# A nanobody against an IclR-type helix-turn-helix protein

Our target is a bacterial protein containing an IclR-type helix-turn-helix domain. The site we are looking at is a helical surface, rich in aromatic and aliphatic residues, bordered by charged side chains and loops.

The target sequence: MSQNSDAELTPSSPRFTPVQGQYLAFIYAYTQVLGRPPAEADLQRYFHVTPPSVHQMVLTLERLGLLSRQPGVARSIRLLAPPEALPLLRSPDHQPVKSSVQRY

The starting nanobody: QVQLVESGGGLVQAGASLRLSCAASGSISSIVISATGWYRQAPGKQRELVAAILNFTDETNYADSVKGRFTISRDRAKNMVYLQMNSLKPEDTAVYYCNFGHYYENRYENSWGQGTQVTVSS

Folding the sequences together gives this model.
């Protein structure tokens, strides 16, 4: 059996918390069904969170390399995580209600 | 599975109005996020989005060519989506299709109606 060191590495480990994953899943799904990226207000409405909380989450996801955006430009979010790495999107009433931090 | 039936197309003069209706039926309760919308295809052109409405929040998206003239709306109790088309122009001539797009288990899928012809004469 060939054990090539650069063959068939396990793909991604989770790089995000359950809440972060829900944001990524929403961004992907919203874009697929509506044909444009969500604005931060769409995230506020779906997740029932405040504008500062949404903005901080978007900045965090950008810092983690999971999305890109153009500051000051609405609807400029581009998802960088592959779609197959995203969790299943939960309905608004079944979102994680407490912060979960997963460490390596 | 969602089934879609369009109605309301026809032949009109430029400047007139039409209202398209899309009746949806079938199993939609298992879908987390979805949008209903209208696409159109003129002869020799690709099918293009006209308007869409997100089923959860009623947020809308319009093609630039129809903004200010067309309005998408819906009646949740009847599972109906409407496209009010005002100030119609000859370039609006196309077959209009109702579309139900949904995201489930990391897959985008959509259902299409049979289409309804809209013809705008000058």

Every structure and binding effect here is a computer's prediction, not a measurement. Numbering runs sequentially along each chain, without an antibody scheme. Each step alters the parent sequence, meaning the best design so far.

## CDR1 and CDR3 along the target helix

We begin with G101R in CDR3, and the complex is predicted to be less stable. The glycine only grazes target V33, and with arginine no reliable pose emerges. A long, charged side chain probably fits poorly here.

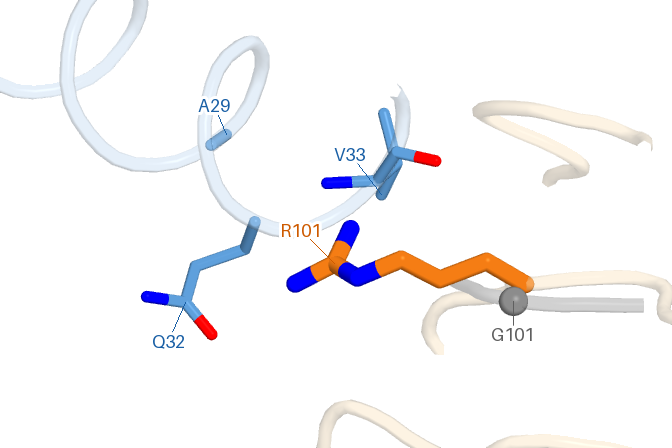
G101R laid onto the parent's pose near target A29, Q32 and V33, with the old side chain gray, the new one orange and target residues blue. Dashes in these pictures mark polar contacts in a single prediction; a bond that most other predictions lack is treated as absent in the text.

Next come I33N, T60S and Y108L, one in each CDR, and predicted binding falls sharply. No convincing pose remains. In the parent, I33 lies against target F26, A29, Y30 and V33, T60 makes a backbone hydrogen bond to target R36, and Y108 meets target Q32 and V33. Polar asparagine on a greasy patch is a suspect, but the changes came together.

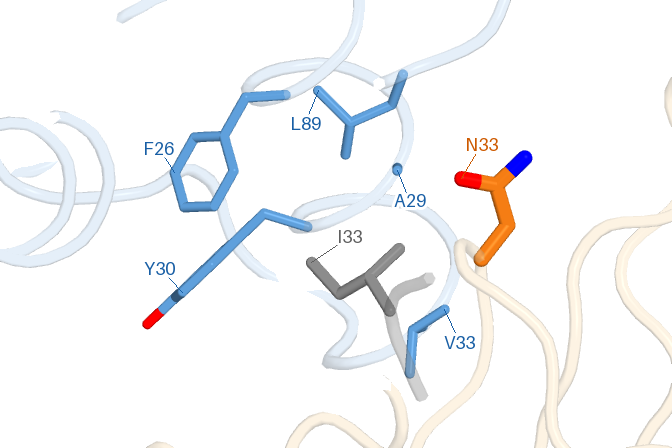
I33N with target F26, A29, Y30, V33 and L89.

With V32I in CDR1 and E105W in CDR3, modelled recognition is about equal to the parent's. Isoleucine extends the valine's contact with target L89 to Y46, R90 and S91, and tryptophan settles on target L88. Binder T57, however, loses target R45. We keep the parent.

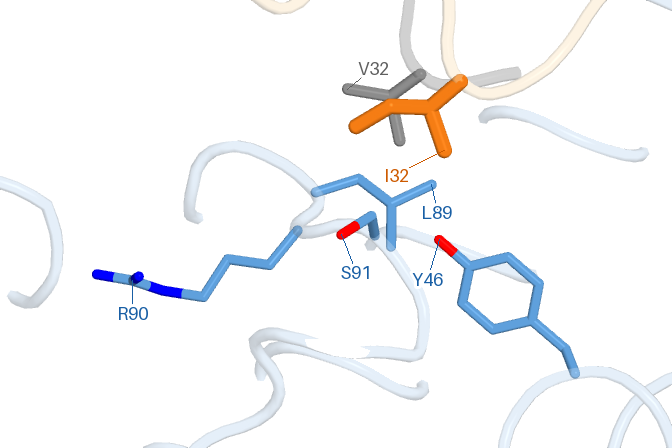
V32I with target Y46, L89, R90 and S91.

For S34G and A35S in CDR1 with N61A in CDR2, predicted binding heads steeply downward, and the pose becomes uncertain. S34 brushes target V33 and A35 rests on it. N61 lies against target L34 and R36 and hydrogen-bonds to the L34 backbone, which alanine's side chain cannot do. Any of these changes could contribute.

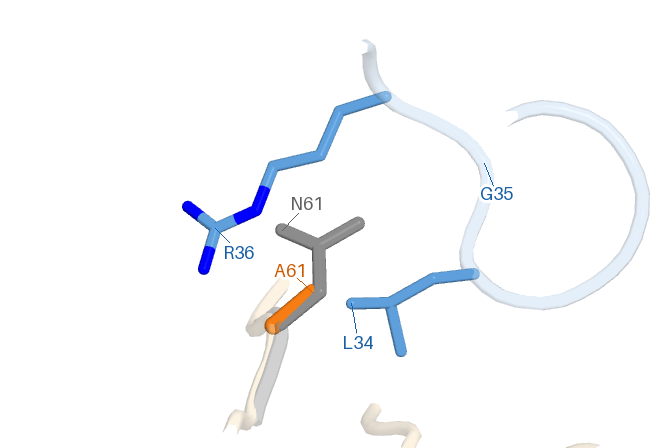
N61A laid onto the parent's pose, with target L34, G35 and R36.

Following Y108E, the computed complex is far less stable, with no dependable pose. The tyrosine covers target Q32 and V33, and burying a carboxylate against valine is probably costly.

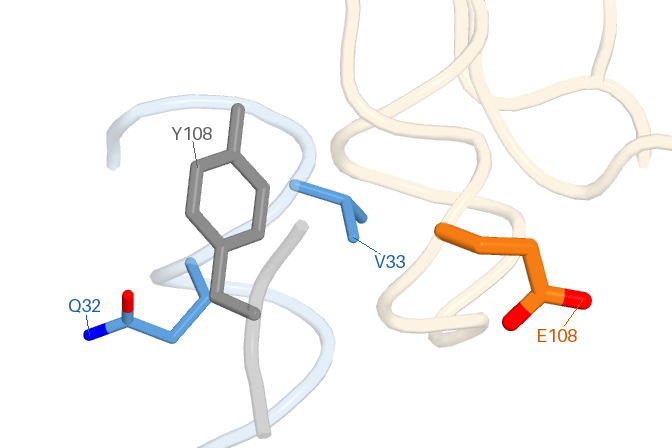
Y108E laid onto the parent's pose, with target Q32 and V33.

Now take L54A and F56S in CDR2 with Y103I in CDR3. Predicted binding hardly changes. Position 54 trades target Y30 for L34, and position 56 gives up target Y46 and P92. Isoleucine keeps the tyrosine's contacts with target Y28 and A29 and adds Q32. Binder E59 gains a salt bridge to target R45, and binder N106 a hydrogen bond to the target's P87 backbone. Gains may offset losses, and the parent stays.

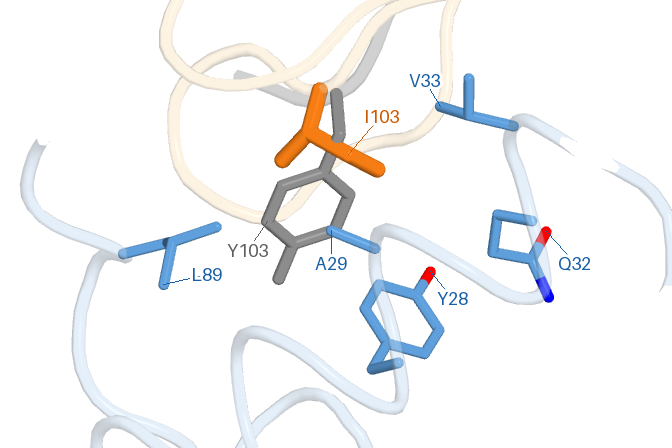
Y103I with target Y28, A29, Q32, V33 and L89.

In the Y103W variant, predicted recognition is far poorer. The tyrosine sits against target Y28 and A29, whereas tryptophan yields no trustworthy pose. Perhaps the larger ring cannot settle in this parent.

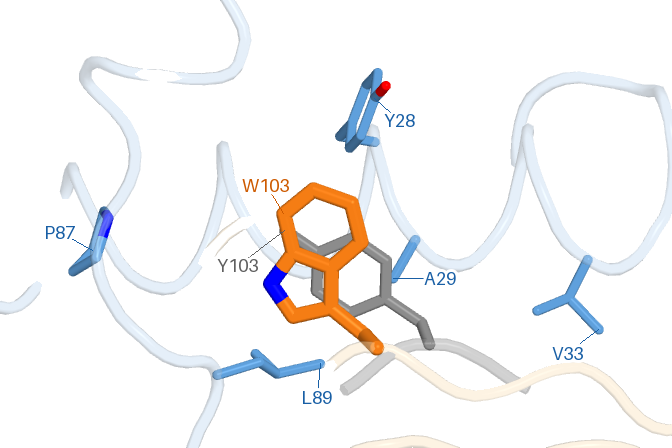
Y103W with target Y28, A29, V33, P87 and L89.

Pair I33Y with H102W, and expected binding goes down, again without a clear pose. I33 fits against the target helix, and H102 skims target V33. Both replacements are bulkier, so crowding is plausible, though we cannot say from which.

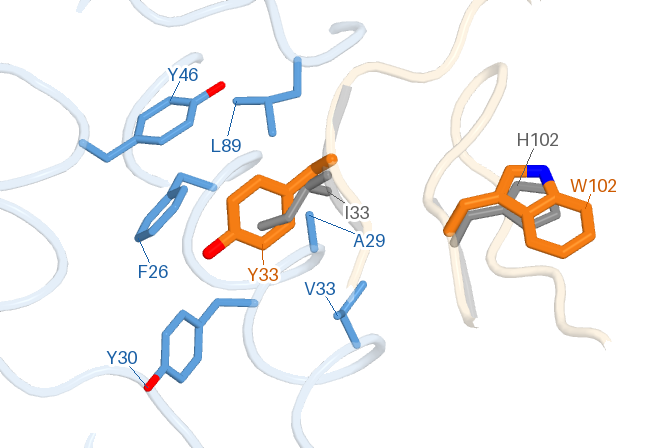
I33Y and H102W with target F26, A29, Y30, V33, Y46 and L89.

After E105Y, the modelled complex is about as stable as before. Tyrosine leans on target L88, which glutamate scarcely reaches, and binder E59 gains a salt bridge to target R45. Covering L88 from here seems to add little, so we leave this change behind.

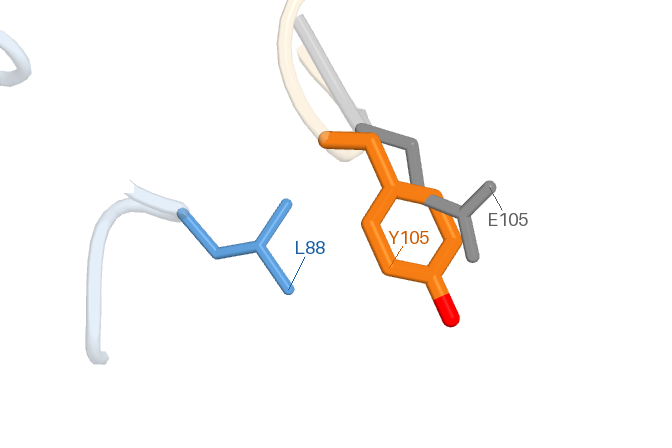
E105Y beside target L88.

Y108L on its own gives a large increase in predicted binding. Leucine meets the same target residues as tyrosine, Q32 and V33, so the contacts alone do not explain it. A compact aliphatic side chain may simply fit the valine better. This becomes the parent, and it suggests that the earlier triple change suffered from I33N, T60S or both.

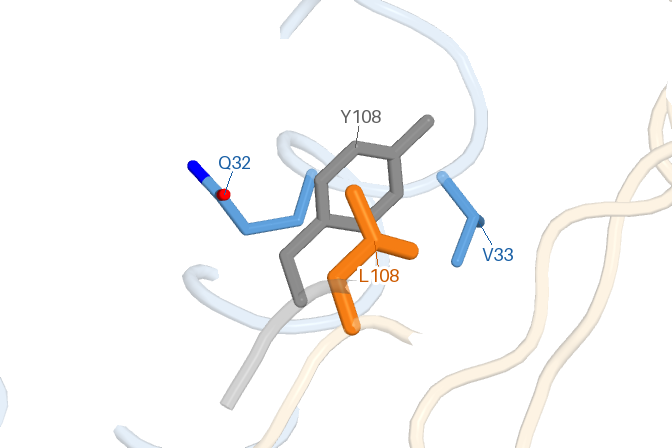
Y108L with target Q32 and V33.

With Y103W and L108I together, predicted recognition improves, and we carry both forward. Tryptophan keeps target Y28 and A29 and spreads onto Q32, V33 and L89. Isoleucine holds target V33 but releases Q32, and binder N106 gains a hydrogen bond to the target's P87 backbone. Remember that tryptophan fared badly alongside Y108. A smaller residue at 108 may leave it room, although this step cannot divide the credit.

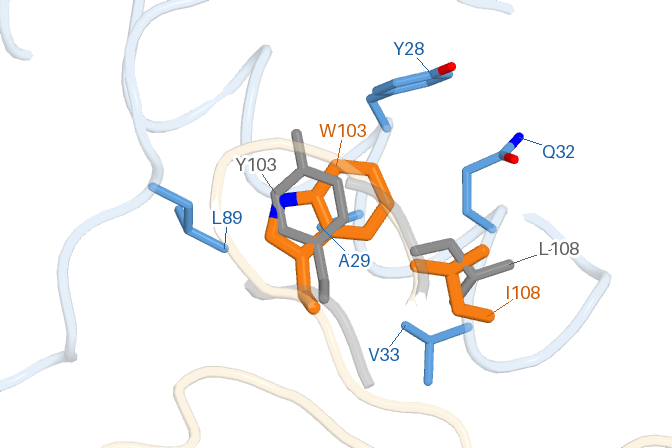
Y103W and L108I with target Y28, A29, Q32, V33 and L89.

## CDR2 and the edges of the site

For I53L in CDR2, predicted binding moves downward. Isoleucine only brushes target L34, and leucine makes no lasting contact. So small a loss hardly explains the result; the branching may matter for the loop's shape.

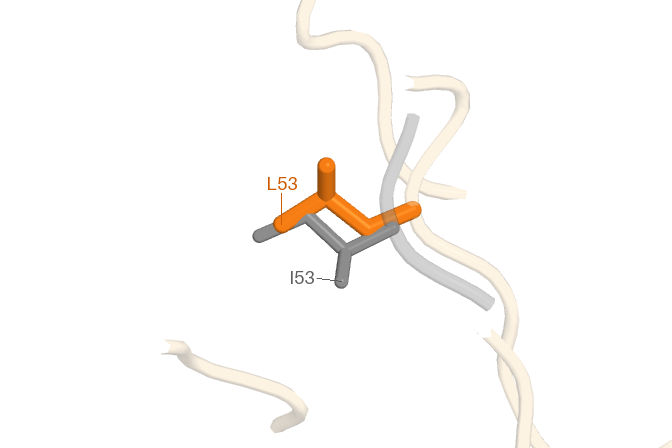
I53L, with the old binder laid onto the new pose and no target residue close enough to draw.

Following L54M, T57V and N106V, the computed complex is much less stable, and the pose shifts. Methionine adds target F26, A29 and V33 to the leucine's Y30 and L34, while V57 reaches target F26, Y30, R45 and Y46. But V106 leaves target L88 for E84 and lacks the asparagine's hydrogen bonds to the target's L86 and P87 backbone. Binder I33 also loses target F26, and binder E59 its salt bridge to target R75. New hydrophobic contacts apparently need not repay a disturbed interface.

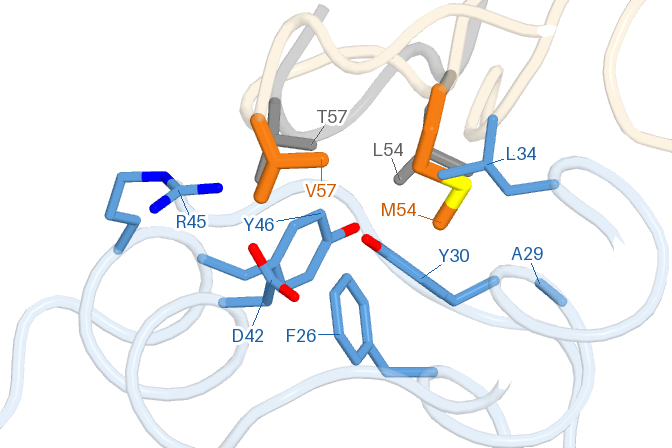
L54M and T57V, with the old binder laid onto the new pose, near target F26, Y30, L34, R45 and Y46.

Combine V32A, I33Q and L54M, and predicted binding drops steeply, leaving no credible pose. Alanine shortens a side chain touching target Y46, L89 and S91. Glutamine brings an amide to the nonpolar patch around target F26, and methionine replaces the leucine against target Y30 and L34. None is tested alone, but both variants with a polar amide at 33 fare badly.

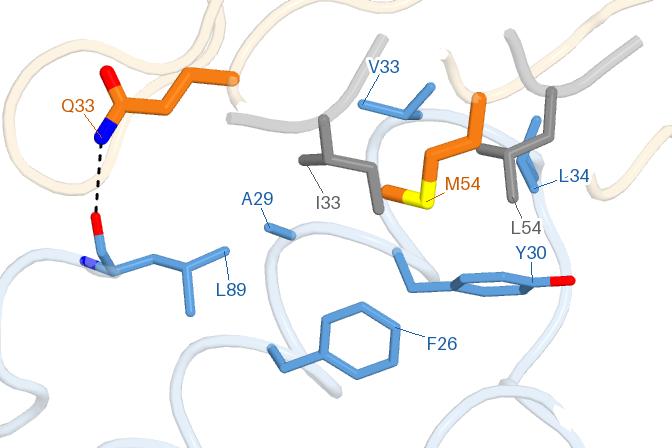
L54M and I33Q with target F26, A29, Y30, V33, L34 and L89.

In the E105R variant, modelled recognition matches the parent's, so we do not adopt it. Either side chain only skims target L88. This CDR3 position seems indifferent even to charge reversal.

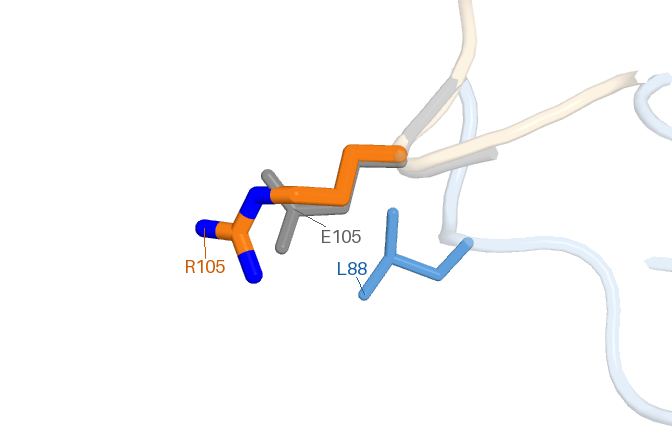
E105R beside target L88.

With E59V in CDR2, predicted binding stays about level. Glutamate forms salt bridges to target R36, R45 and R75, but also sits near the like charge of target D42. Valine exchanges all that for contact with target L34. Repulsion and the cost of shedding water may cancel the bridges' value. The parent stands.

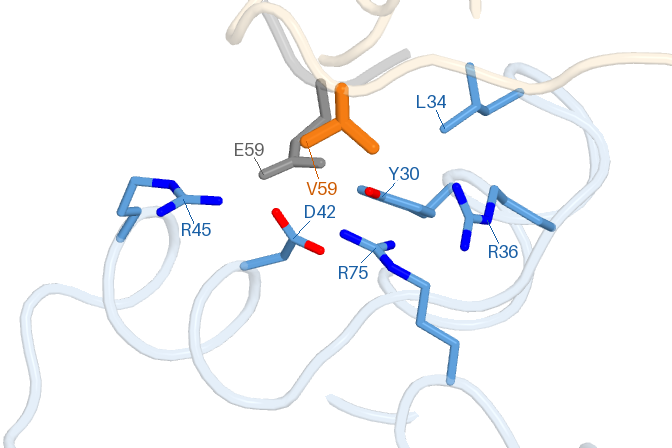
E59V with target Y30, L34, R36, D42, R45 and R75.

## CDR1 and its neighbors

Following I33L, E59V and I108L, the complex is predicted to be more stable, and this is our new parent. L33 keeps target F26 and A29 and exchanges V33 and L89 for Y30, while binder V32 loses target Y46. V59 again rests on target L34, and L108 stays on target V33. Since E59V alone made little difference, the leucines are plausible contributors, but neither is isolated.

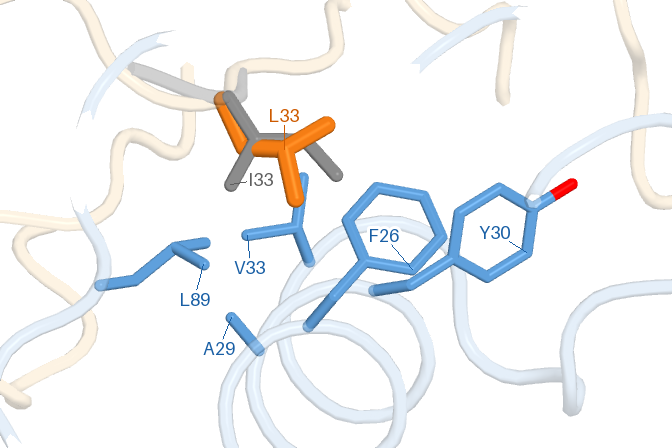
I33L with target F26, A29, Y30, V33 and L89.

I31V in CDR1 brings essentially no change in predicted binding and is not kept. Neither residue steadily touches the target, although binder V32 loses target L89.

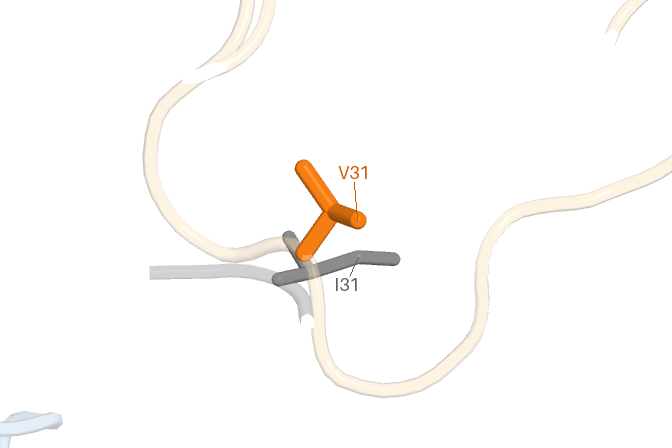
I31V, with no target residue close enough to draw.

With S30G and T36M in CDR1 and G101A in CDR3, expected recognition is about the same, and the parent stays. Positions 30 and 36 make no regular target contact, before or after. Alanine grazes target V33 as glycine does, and binder L108 picks up target Q32. A methyl group at 101 seems tolerable where arginine is not.

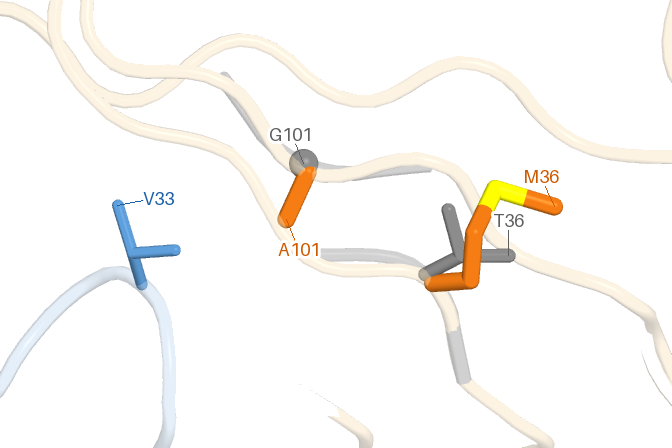
G101A and T36M with target V33.

## The interface as a whole

The best design carries I33L, E59V, Y103W and Y108L. It has a confidently modelled interface and is predicted to bind far better than the starting nanobody.

Its sequence: QVQLVESGGGLVQAGASLRLSCAASGSISSIVLSATGWYRQAPGKQRELVAAILNFTDVTNYADSVKGRFTISRDRAKNMVYLQMNSLKPEDTAVYYCNFGHWYENRLENSWGQGTQVTVSS

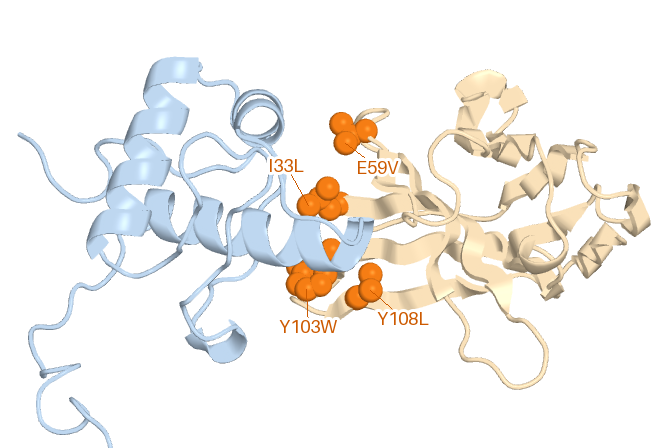
The final complex, with the target pale blue, the binder pale orange and side chains that differ from the start as orange spheres.

So what does this target want? The predictions favor well-fitted nonpolar side chains along its helix from F26 to L34. That means leucine or isoleucine at binder position 33, and a compact aliphatic residue at 108, where leucine has the clearest support. Tryptophan at 103 suits the surface from target Y28 to L89, but only in designs with the smaller residue at 108. Binder V32, A35 and L54 complete the nonpolar contact.

Around it, the favored design keeps hydrogen bonds from the binder's T60 backbone to target R36, from binder N61 to the target's L34 and G35 backbone, and from binder N106 to the target's L86 and P87 backbone. Binder position 59 needs no salt bridges, and 105 accepts aromatic or charged residues.

The predictions argue against glutamate at binder position 108, arginine at 101 and leucine at 53. More tentatively, since these come from combined changes, they discourage polar or bulky residues at 33 and the loss of the asparagines at 61 and 106.